# Designing a minibinder for an Ig-like SoxY domain-containing protein

The target was an Ig-like SoxY domain-containing protein.

Target sequence: MTSAKIPAMSRRQALAFGTGAMVATAFAFRAGPALAAKPATDEAIKAFTRGKEPVKGRVKLELPEIAENGNTVPMTVSVDGPMTAESYVEEVMIVAEGNPNPGVISFHFTPSSVAEANTRIRLAETQNVIAVARMNDGSVFSDVRQVKVTIGGCGG

Starting binder sequence: GPVRARFDSERVVVVAENEDQDVKLRLRPGPNPIREFYITYKDDGIPKRVRLVFNKETLEILELEVSQ

This is the structural model for those sequences.
């Protein structure tokens, strides 16, 4: 939520602190992924769905067609259907496939919730945004929207 | 800034870190007054979890935990 702060680089500016305390914040590049070719989006969705293919429908993802400022894009997601102890939406994950970290946010619902959340998200560039919902019985549903981004949200 | 939570109305809870960034969550009526909610997200690649416990009848935030 607060990743709207000025610098994507603030984590790396440890060198310039002027205080010795944070100098030890070394970059650990050795743990890079063994498979850099696979999009992180596919991995996030597969883990979330536990290997099931999402079914289109029941999920309504509302985003503007054009976002002038990618740092703060309004989004509403809702899921149609029951919210009872026997059948309810347990989690909705929002994925921005063109972001450096595609798994943007997840909302964990209970039967006492309306299956709806409203927030603002960061979109790095023109991309698809995917909402994936998982019911308590393991069934999964999705919606996809393309958002055209004028000013990307990565650099703040 | 620190994560805060408040009721926006009897049926809407807001979780926010600042005035421009919030998550609004809607509540159903029901007999159990004590409710719990979770949000997970990544802050510059670092996973974060917000756990919120509240009383929807008294409109009190009982617990707000932010963890990694």
């Amino acid at each position: 939520m607060t990743s709207a702060k000025i610098p994507a680089m603030s984590r790396r500016q440890a060198l310039a602190f002027g205080t010795g305390a944070m100098v030890a914040t070394a970059f650990a590049f050795r743990a890079g992924p063994a498979l850099a070719a696979k999009p992180a989006t596919d991995e996030a969705i597969k883990a979330f769905t536990r290997g099931k293919e999402p079914v289109k429908g029941r999920v309504k993802l509302e985003l503007p067609e054009i976002a002038e400022n990618g740092n703060t894009v309004p989004m509403t997601v809702s899921v149609d259907g029951p919210m009872t102890a026997e059948s309810y939406v347990e989690e909705v994950m929002i994925v921005a496939e063109g972001n450096p970290n595609p798994g943007v946010i997840s909302f964990h619902f209970t039967p006492s919730s309306v299956a709806e959340a409203n927030t603002r998200i960061r979109l790095a560039e023109t991309q698809n945004v995917i909402a994936v919902a998982r019911m308590n019985d393991g069934s999964v549903f999705s919606d996809v929207r393309q958002v055209k981004v004028t000013i990307g949200g990565c650099g703040g | 800034g620190p994560v805060r939570a408040r009721f926006d109305s009897e049926r809407v809870v807001v979780v926010a870190e600042n005035e421009d960034q919030d998550v609004k969550l809607r509540l159903r009526p029901g007999p159990n007054p004590i409710r719990e909610f979770y949000i997970t997200y990544k802050d510059d690649g670092i996973p974060k979890r917000v756990r919120l416990v509240f009383n929807k009848e008294t409109l009190e935030i009982l617990e707000l935990e932010v963890s990694q």

Every structure and every effect on binding described here was computed, not measured.

## Design 1: Tyr38→Arg

With Tyr38→Arg made in the starting binder, recognition of the target was predicted to improve greatly. Both residues, on the binder's fourth strand, paired backbones with target His108 and rested against it. The pose shifted, but these unchanged contacts did not explain the gain. This design became the running best.

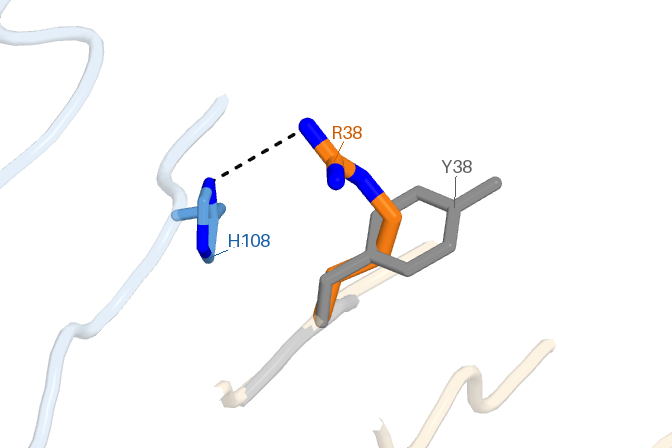
Tyr38→Arg beside target His108, with the old side chain gray, the new one orange and the target blue. Here and below, any dashes link polar atoms that lie close in one sampled model; a bond that most other predictions lack is treated as absent in the text.

## Design 2: Leu25→Asp

Introducing Leu25→Asp into the running best sharply lowered its predicted affinity. Leu25, on the third strand, had grazed target Phe107, Glu116 and Ala117; with aspartate, no reliable pose emerged. A carboxylate probably suited this partly nonpolar, partly acidic patch poorly. Leucine stayed.

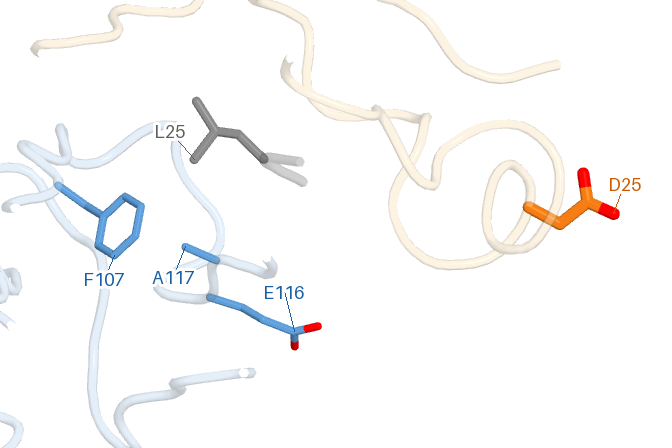
Leu25→Asp laid onto the earlier pose, near target Phe107, Glu116 and Ala117.

## Design 3: Glu17→Leu

When the binder carried Glu17→Leu, its predicted affinity rose. Glutamate had made no consistent contact from the second strand, whereas leucine brushed target Ile105, plausibly a better match for that nonpolar side chain. The pose shifted, and binder Gln21 and Lys42 gained hydrogen bonds to the target backbone at Arg120 and Gly103, respectively. The change was carried forward.

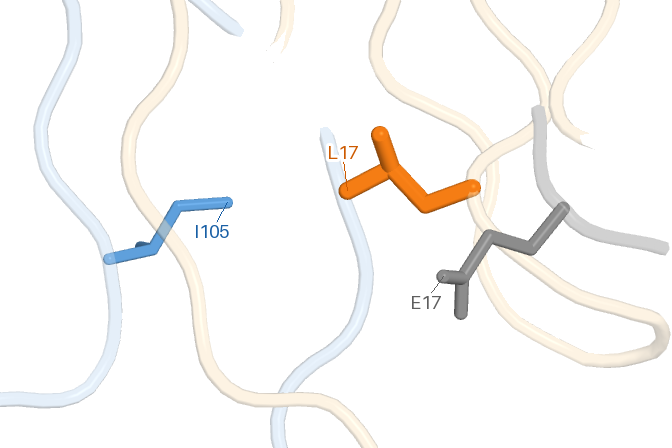
Glu17→Leu beside target Ile105.

## Design 4: Asp22→Ile/Ile39→Gly

With Asp22→Ile/Ile39→Gly, recognition was predicted to deteriorate severely. Binder position 22 kept its backbone hydrogen bond to target Thr119, but glycine lost Ile39's packing against target Ile105 and only skimmed Ser106 and His108. Binder Thr40's hydrogen bond moved from target His108 to Ser106. Lost packing may have mattered, though neither change was tested alone. Both were dropped.

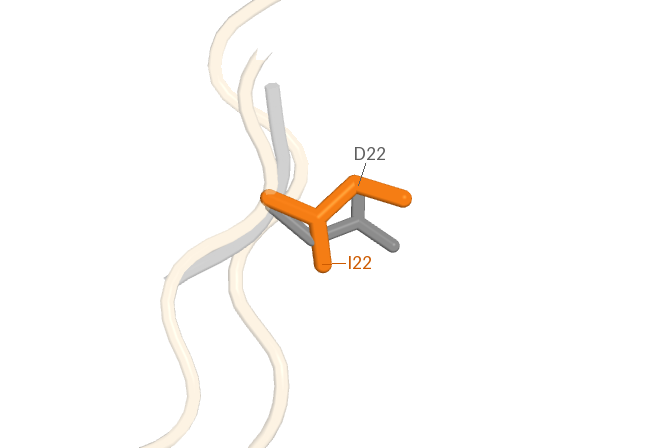
Asp22→Ile, with no target residue close enough to draw.

## Design 5: Asp20→Glu/Leu25→Ile

Introducing Asp20→Glu/Leu25→Ile raised the modelled affinity. In a binder loop, Asp20 had only grazed target Arg120, while the longer glutamate formed a salt bridge with target Arg122. Ile25, like leucine, lightly touched target Glu116 and Ala117, and binder Arg26 lost its packing against target Val114. The salt bridge was a plausible contributor, but the two effects could not be separated. Both changes entered the running best.

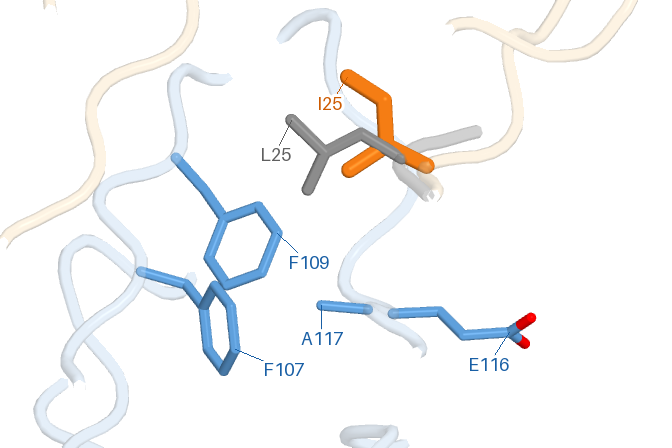
Leu25→Ile near target Phe107, Phe109, Glu116 and Ala117.

## Design 6: Asp22→Thr

When the binder carried Asp22→Thr, its predicted affinity fell steeply. This third-strand position kept its backbone bond to target Thr119. Binder Arg28 lost its hydrogen bond to the backbone of target Ser112, although it gained contact with target Met83, as binder Arg26 did with target Val114. These mixed shifts hardly explained so large a fall. Aspartate stayed.

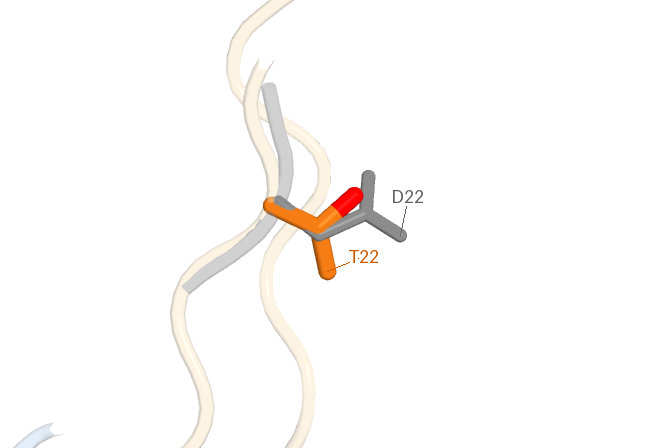
Asp22→Thr, with no target residue near enough to show.

## Design 7: Arg38→Phe

With Arg38→Phe, recognition was expected to worsen greatly. Phenylalanine preserved both contacts with target His108, and binder Lys42 gained contact with target Asn101, but binder Arg28's bond to target Ser112 disappeared. Since tyrosine had also fared badly, an aromatic ring seemed ill suited here. Arginine stayed.

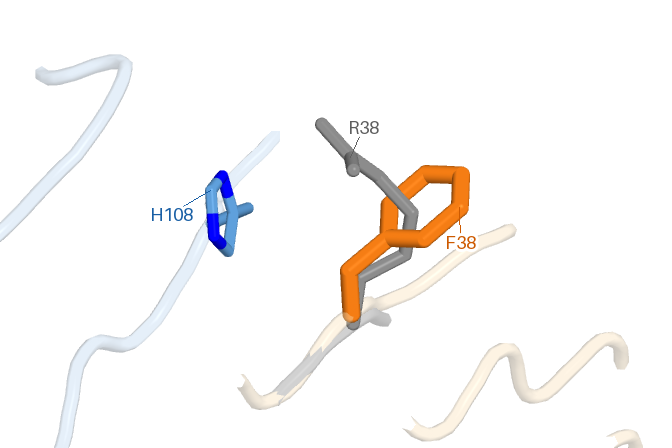
Arg38→Phe beside target His108.

## Design 8: Asp22→Asn

Introducing Asp22→Asn lowered the computed affinity. The backbone bond to target Thr119 survived. Binder Arg26 and Arg28 gained packing against target Val114 and Ser113, respectively, while Arg28 lost its bond to target Ser112. Asparagine resembles aspartate but is neutral, so the charge may have helped. The change was discarded.

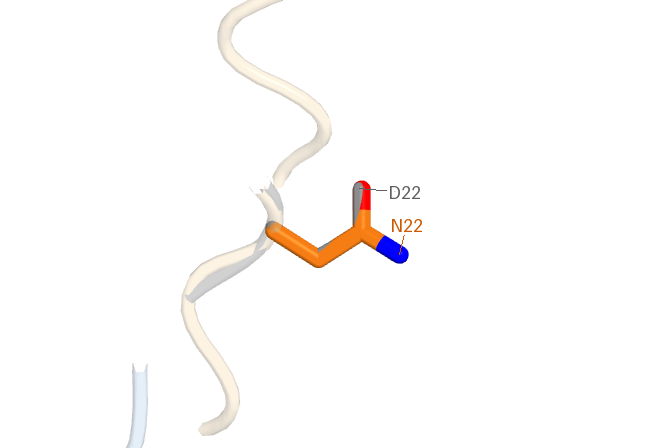
Asp22→Asn, with no target residue within drawing range.

## Design 9: Arg26→Phe/Thr40→Leu

When the binder carried Arg26→Phe/Thr40→Leu, its predicted affinity fell. Arg26 had formed a salt bridge with target Glu116, and Thr40 had hydrogen-bonded to target Ser106 and His108. In a different pose, the two positions traded sides: Phe26 met target Ser106 and His108, while Leu40 met target Val114 and Glu116. Losing polar partners may have permitted this rearrangement, but neither change could be blamed alone. Neither was kept.

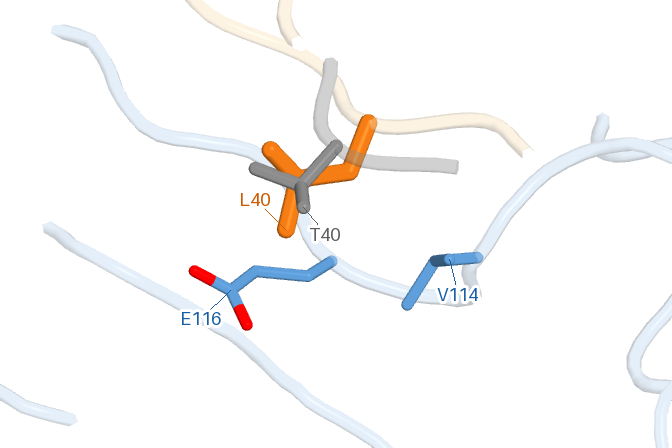
Thr40→Leu near target Val114 and Glu116, with the old binder laid onto the new pose.

## Design 10: Thr40→Glu

With Thr40→Glu, recognition was predicted to deteriorate. Glutamate kept the fourth strand's hydrogen bonds to target Ser106 and His108 and added packing against the histidine. However, it lay close to target Glu91, suggesting repulsion between like charges. Binder Arg28 also lost its bond to target Ser112. Threonine stayed.

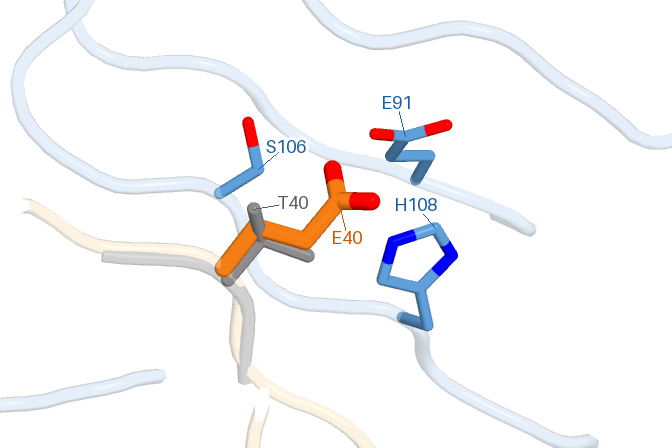
Thr40→Glu with target Glu91, Ser106 and His108.

## Design 11: Asp22→Glu/Lys24→Glu

Introducing Asp22→Glu/Lys24→Glu reduced the modelled affinity. These third-strand positions kept their backbone bonds to target Thr119 and Asn118, and Glu24 added another hydrogen bond to Asn118. Binder Arg28 again lost its bond to target Ser112. An extra local bond thus did not ensure a better design, and the pair was set aside.

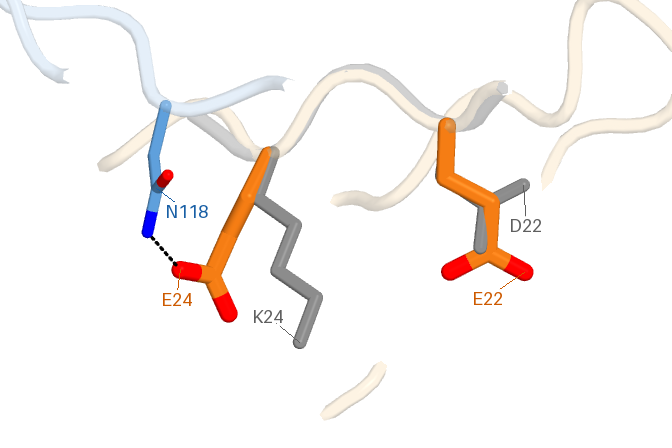
Asp22→Glu/Lys24→Glu with target Asn118.

## Design 12: Arg38→Ser

When the binder carried Arg38→Ser, its expected affinity fell. Serine retained the backbone pairing and packing with target His108, which binder Arg49 now also touched, but binder Arg28's bond to target Ser112 was lost. The small polar side chain perhaps covered the histidine less well. The running best stood.

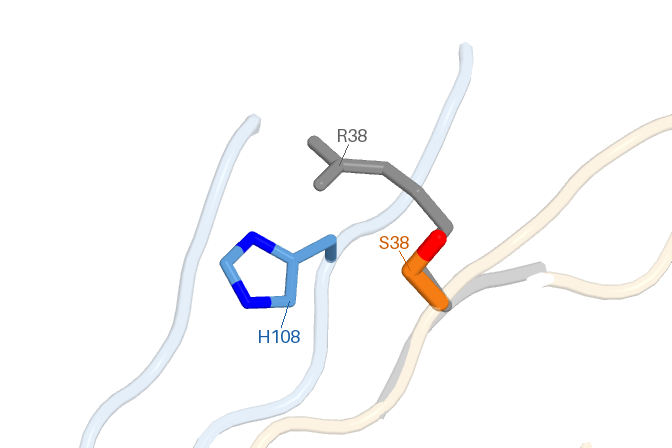
Arg38→Ser beside target His108.

## Design 13: Arg35→Val

With Arg35→Val, recognition was predicted to weaken. From the fourth strand, arginine had rested against target Ser112 and hydrogen-bonded to its backbone. Valine, whose side chain cannot donate that bond, lay against target Ser113 instead. Binder Arg28 also lost its contacts with Ser112, and binder Thr40 its hydrogen bond to target His108, suggesting a wider loosening. Arginine stayed.

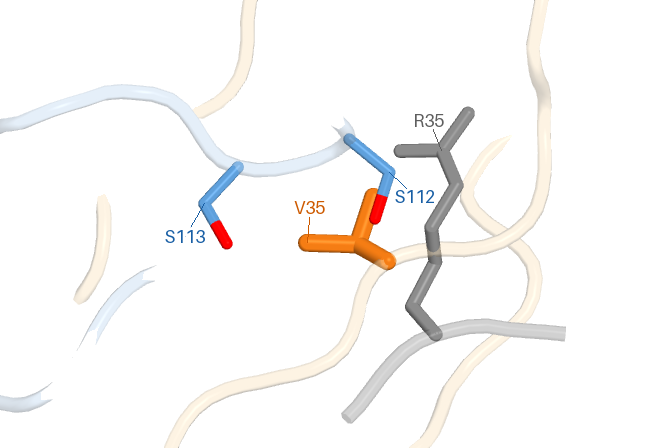
Arg35→Val beside target Ser112 and Ser113.

## Design 14: Arg38→Val

Introducing Arg38→Val left the predicted affinity about the same. Valine maintained both contacts with target His108. Binder Thr40 gained packing against that histidine, while binder Lys42 lost its bond to target Gly103. Positive charge therefore seemed dispensable at position 38, where valine's preference for strands may have compensated. The running best retained arginine.

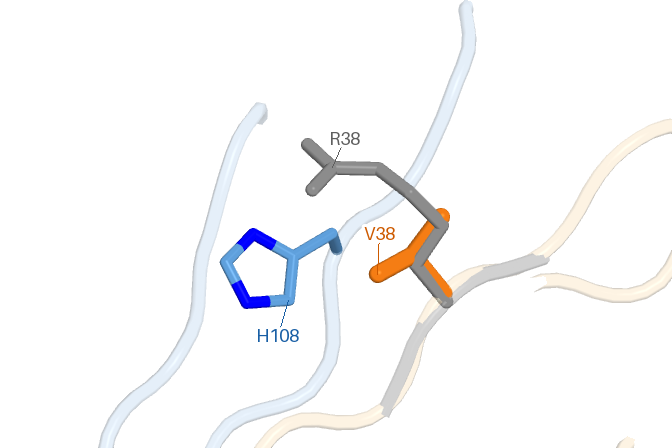
Arg38→Val beside target His108.

## Design 15: Lys24→Thr

When the binder carried Lys24→Thr, its computed affinity dropped. Backbone pairing with target Asn118 persisted, so the local contacts offered no explanation, although binder Arg28 once more lost its bond to target Ser112. Lysine stayed.

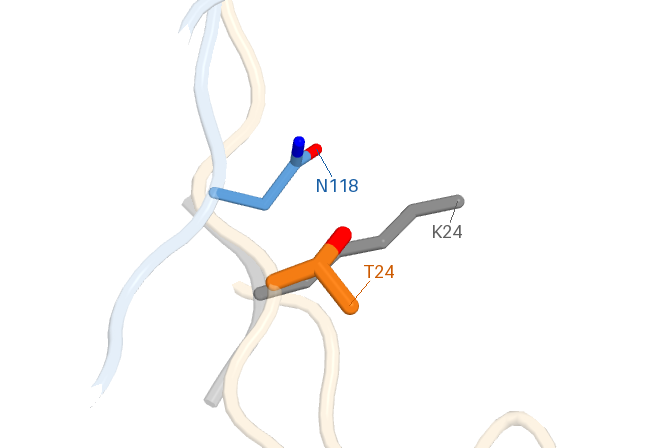
Lys24→Thr beside target Asn118.

## Design 16: Gln21→Thr/Lys42→Tyr

With Gln21→Thr/Lys42→Tyr, recognition was expected to decline. The original residues had hydrogen-bonded to the target backbone at Arg120 and Gly103. In a shifted pose, Thr21 merely brushed target Thr119 and Arg120, Tyr42 lay against target Gly103 and Val104, and binder Arg28 lost its bond to target Ser112. Packing apparently failed to replace the hydrogen bonds, though each change's share was unknown. Both were dropped.

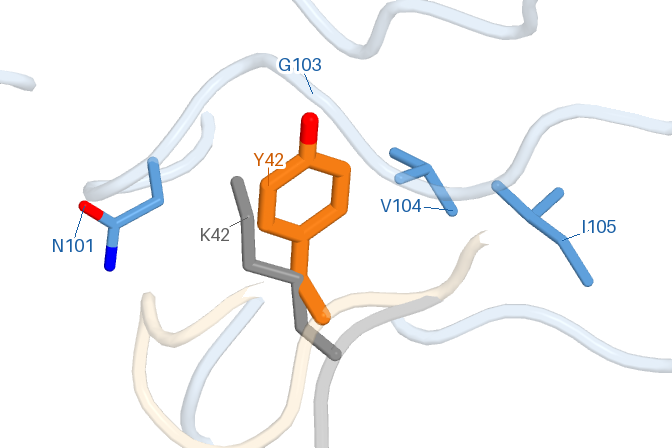
Lys42→Tyr near target Asn101, Gly103, Val104 and Ile105.

## Design 17: Lys24→Glu

Introducing Lys24→Glu alone lowered the predicted affinity. Backbone pairing with target Asn118 remained, while binder Arg28's bond to target Ser112 vanished. As threonine had also fallen short, lysine's length or positive charge may have mattered, though no contact showed how. The change was discarded.

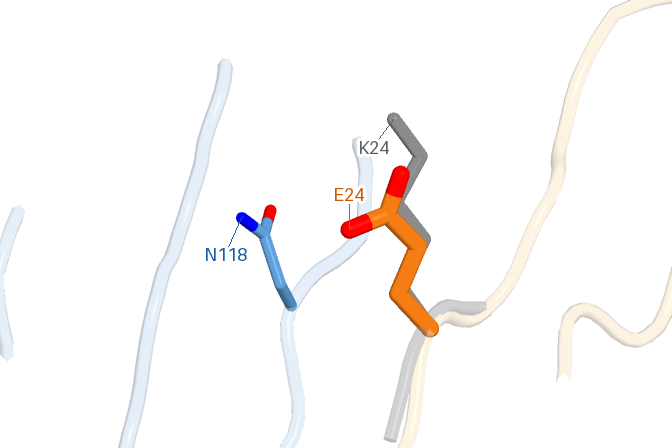
Lys24→Glu beside target Asn118.

## The overall best: Glu17→Leu/Asp20→Glu/Leu25→Ile/Tyr38→Arg

Design 5 finished as the best, with a confidently modelled interface and predicted binding far better than the starting binder's.

Final binder sequence: GPVRARFDSERVVVVALNEEQDVKIRLRPGPNPIREFRITYKDDGIPKRVRLVFNKETLEILELEVSQ

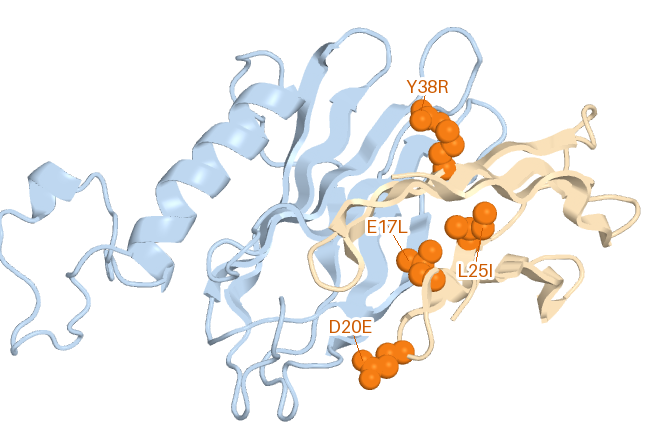
The final complex, with the target pale blue, the binder pale orange and side chains differing from the start as orange spheres.

## What the predictions favored

The predictions favored two binder strands bonded through their backbones to the target: positions 22 and 24 to target Thr119 and Asn118, and positions 38 and 40 to target His108 and Ser106. Side chains still mattered there, with Asp22, Lys24, Thr40 and either arginine or valine at 38 faring best.

Nonpolar binder residues covered the target's hydrophobic patch: Val23 and Phe37 met target Phe107, Phe37 also met target Phe109, and Ile39 and Tyr41 met target Ile105. Nearby, leucine suited binder position 17, and leucine or isoleucine suited 25.

Long polar side chains completed the preferred interface. Binder Glu20 and Arg26 formed salt bridges with target Arg122 and Glu116, while binder Gln21, Arg28, Arg35 and Lys42 bonded to the target backbone. Arg28's bond to target Ser112 vanished in many poorer designs, though it was never isolated as a cause.

In the binder, the predictions argued against aromatic rings or serine at 38, acidic residues at 24, 25 or 40, and replacing Asp22 or Arg35. Glycine at 39 and the substitutions at 21, 26 and 42 also looked unfavorable, but only on the evidence of paired changes.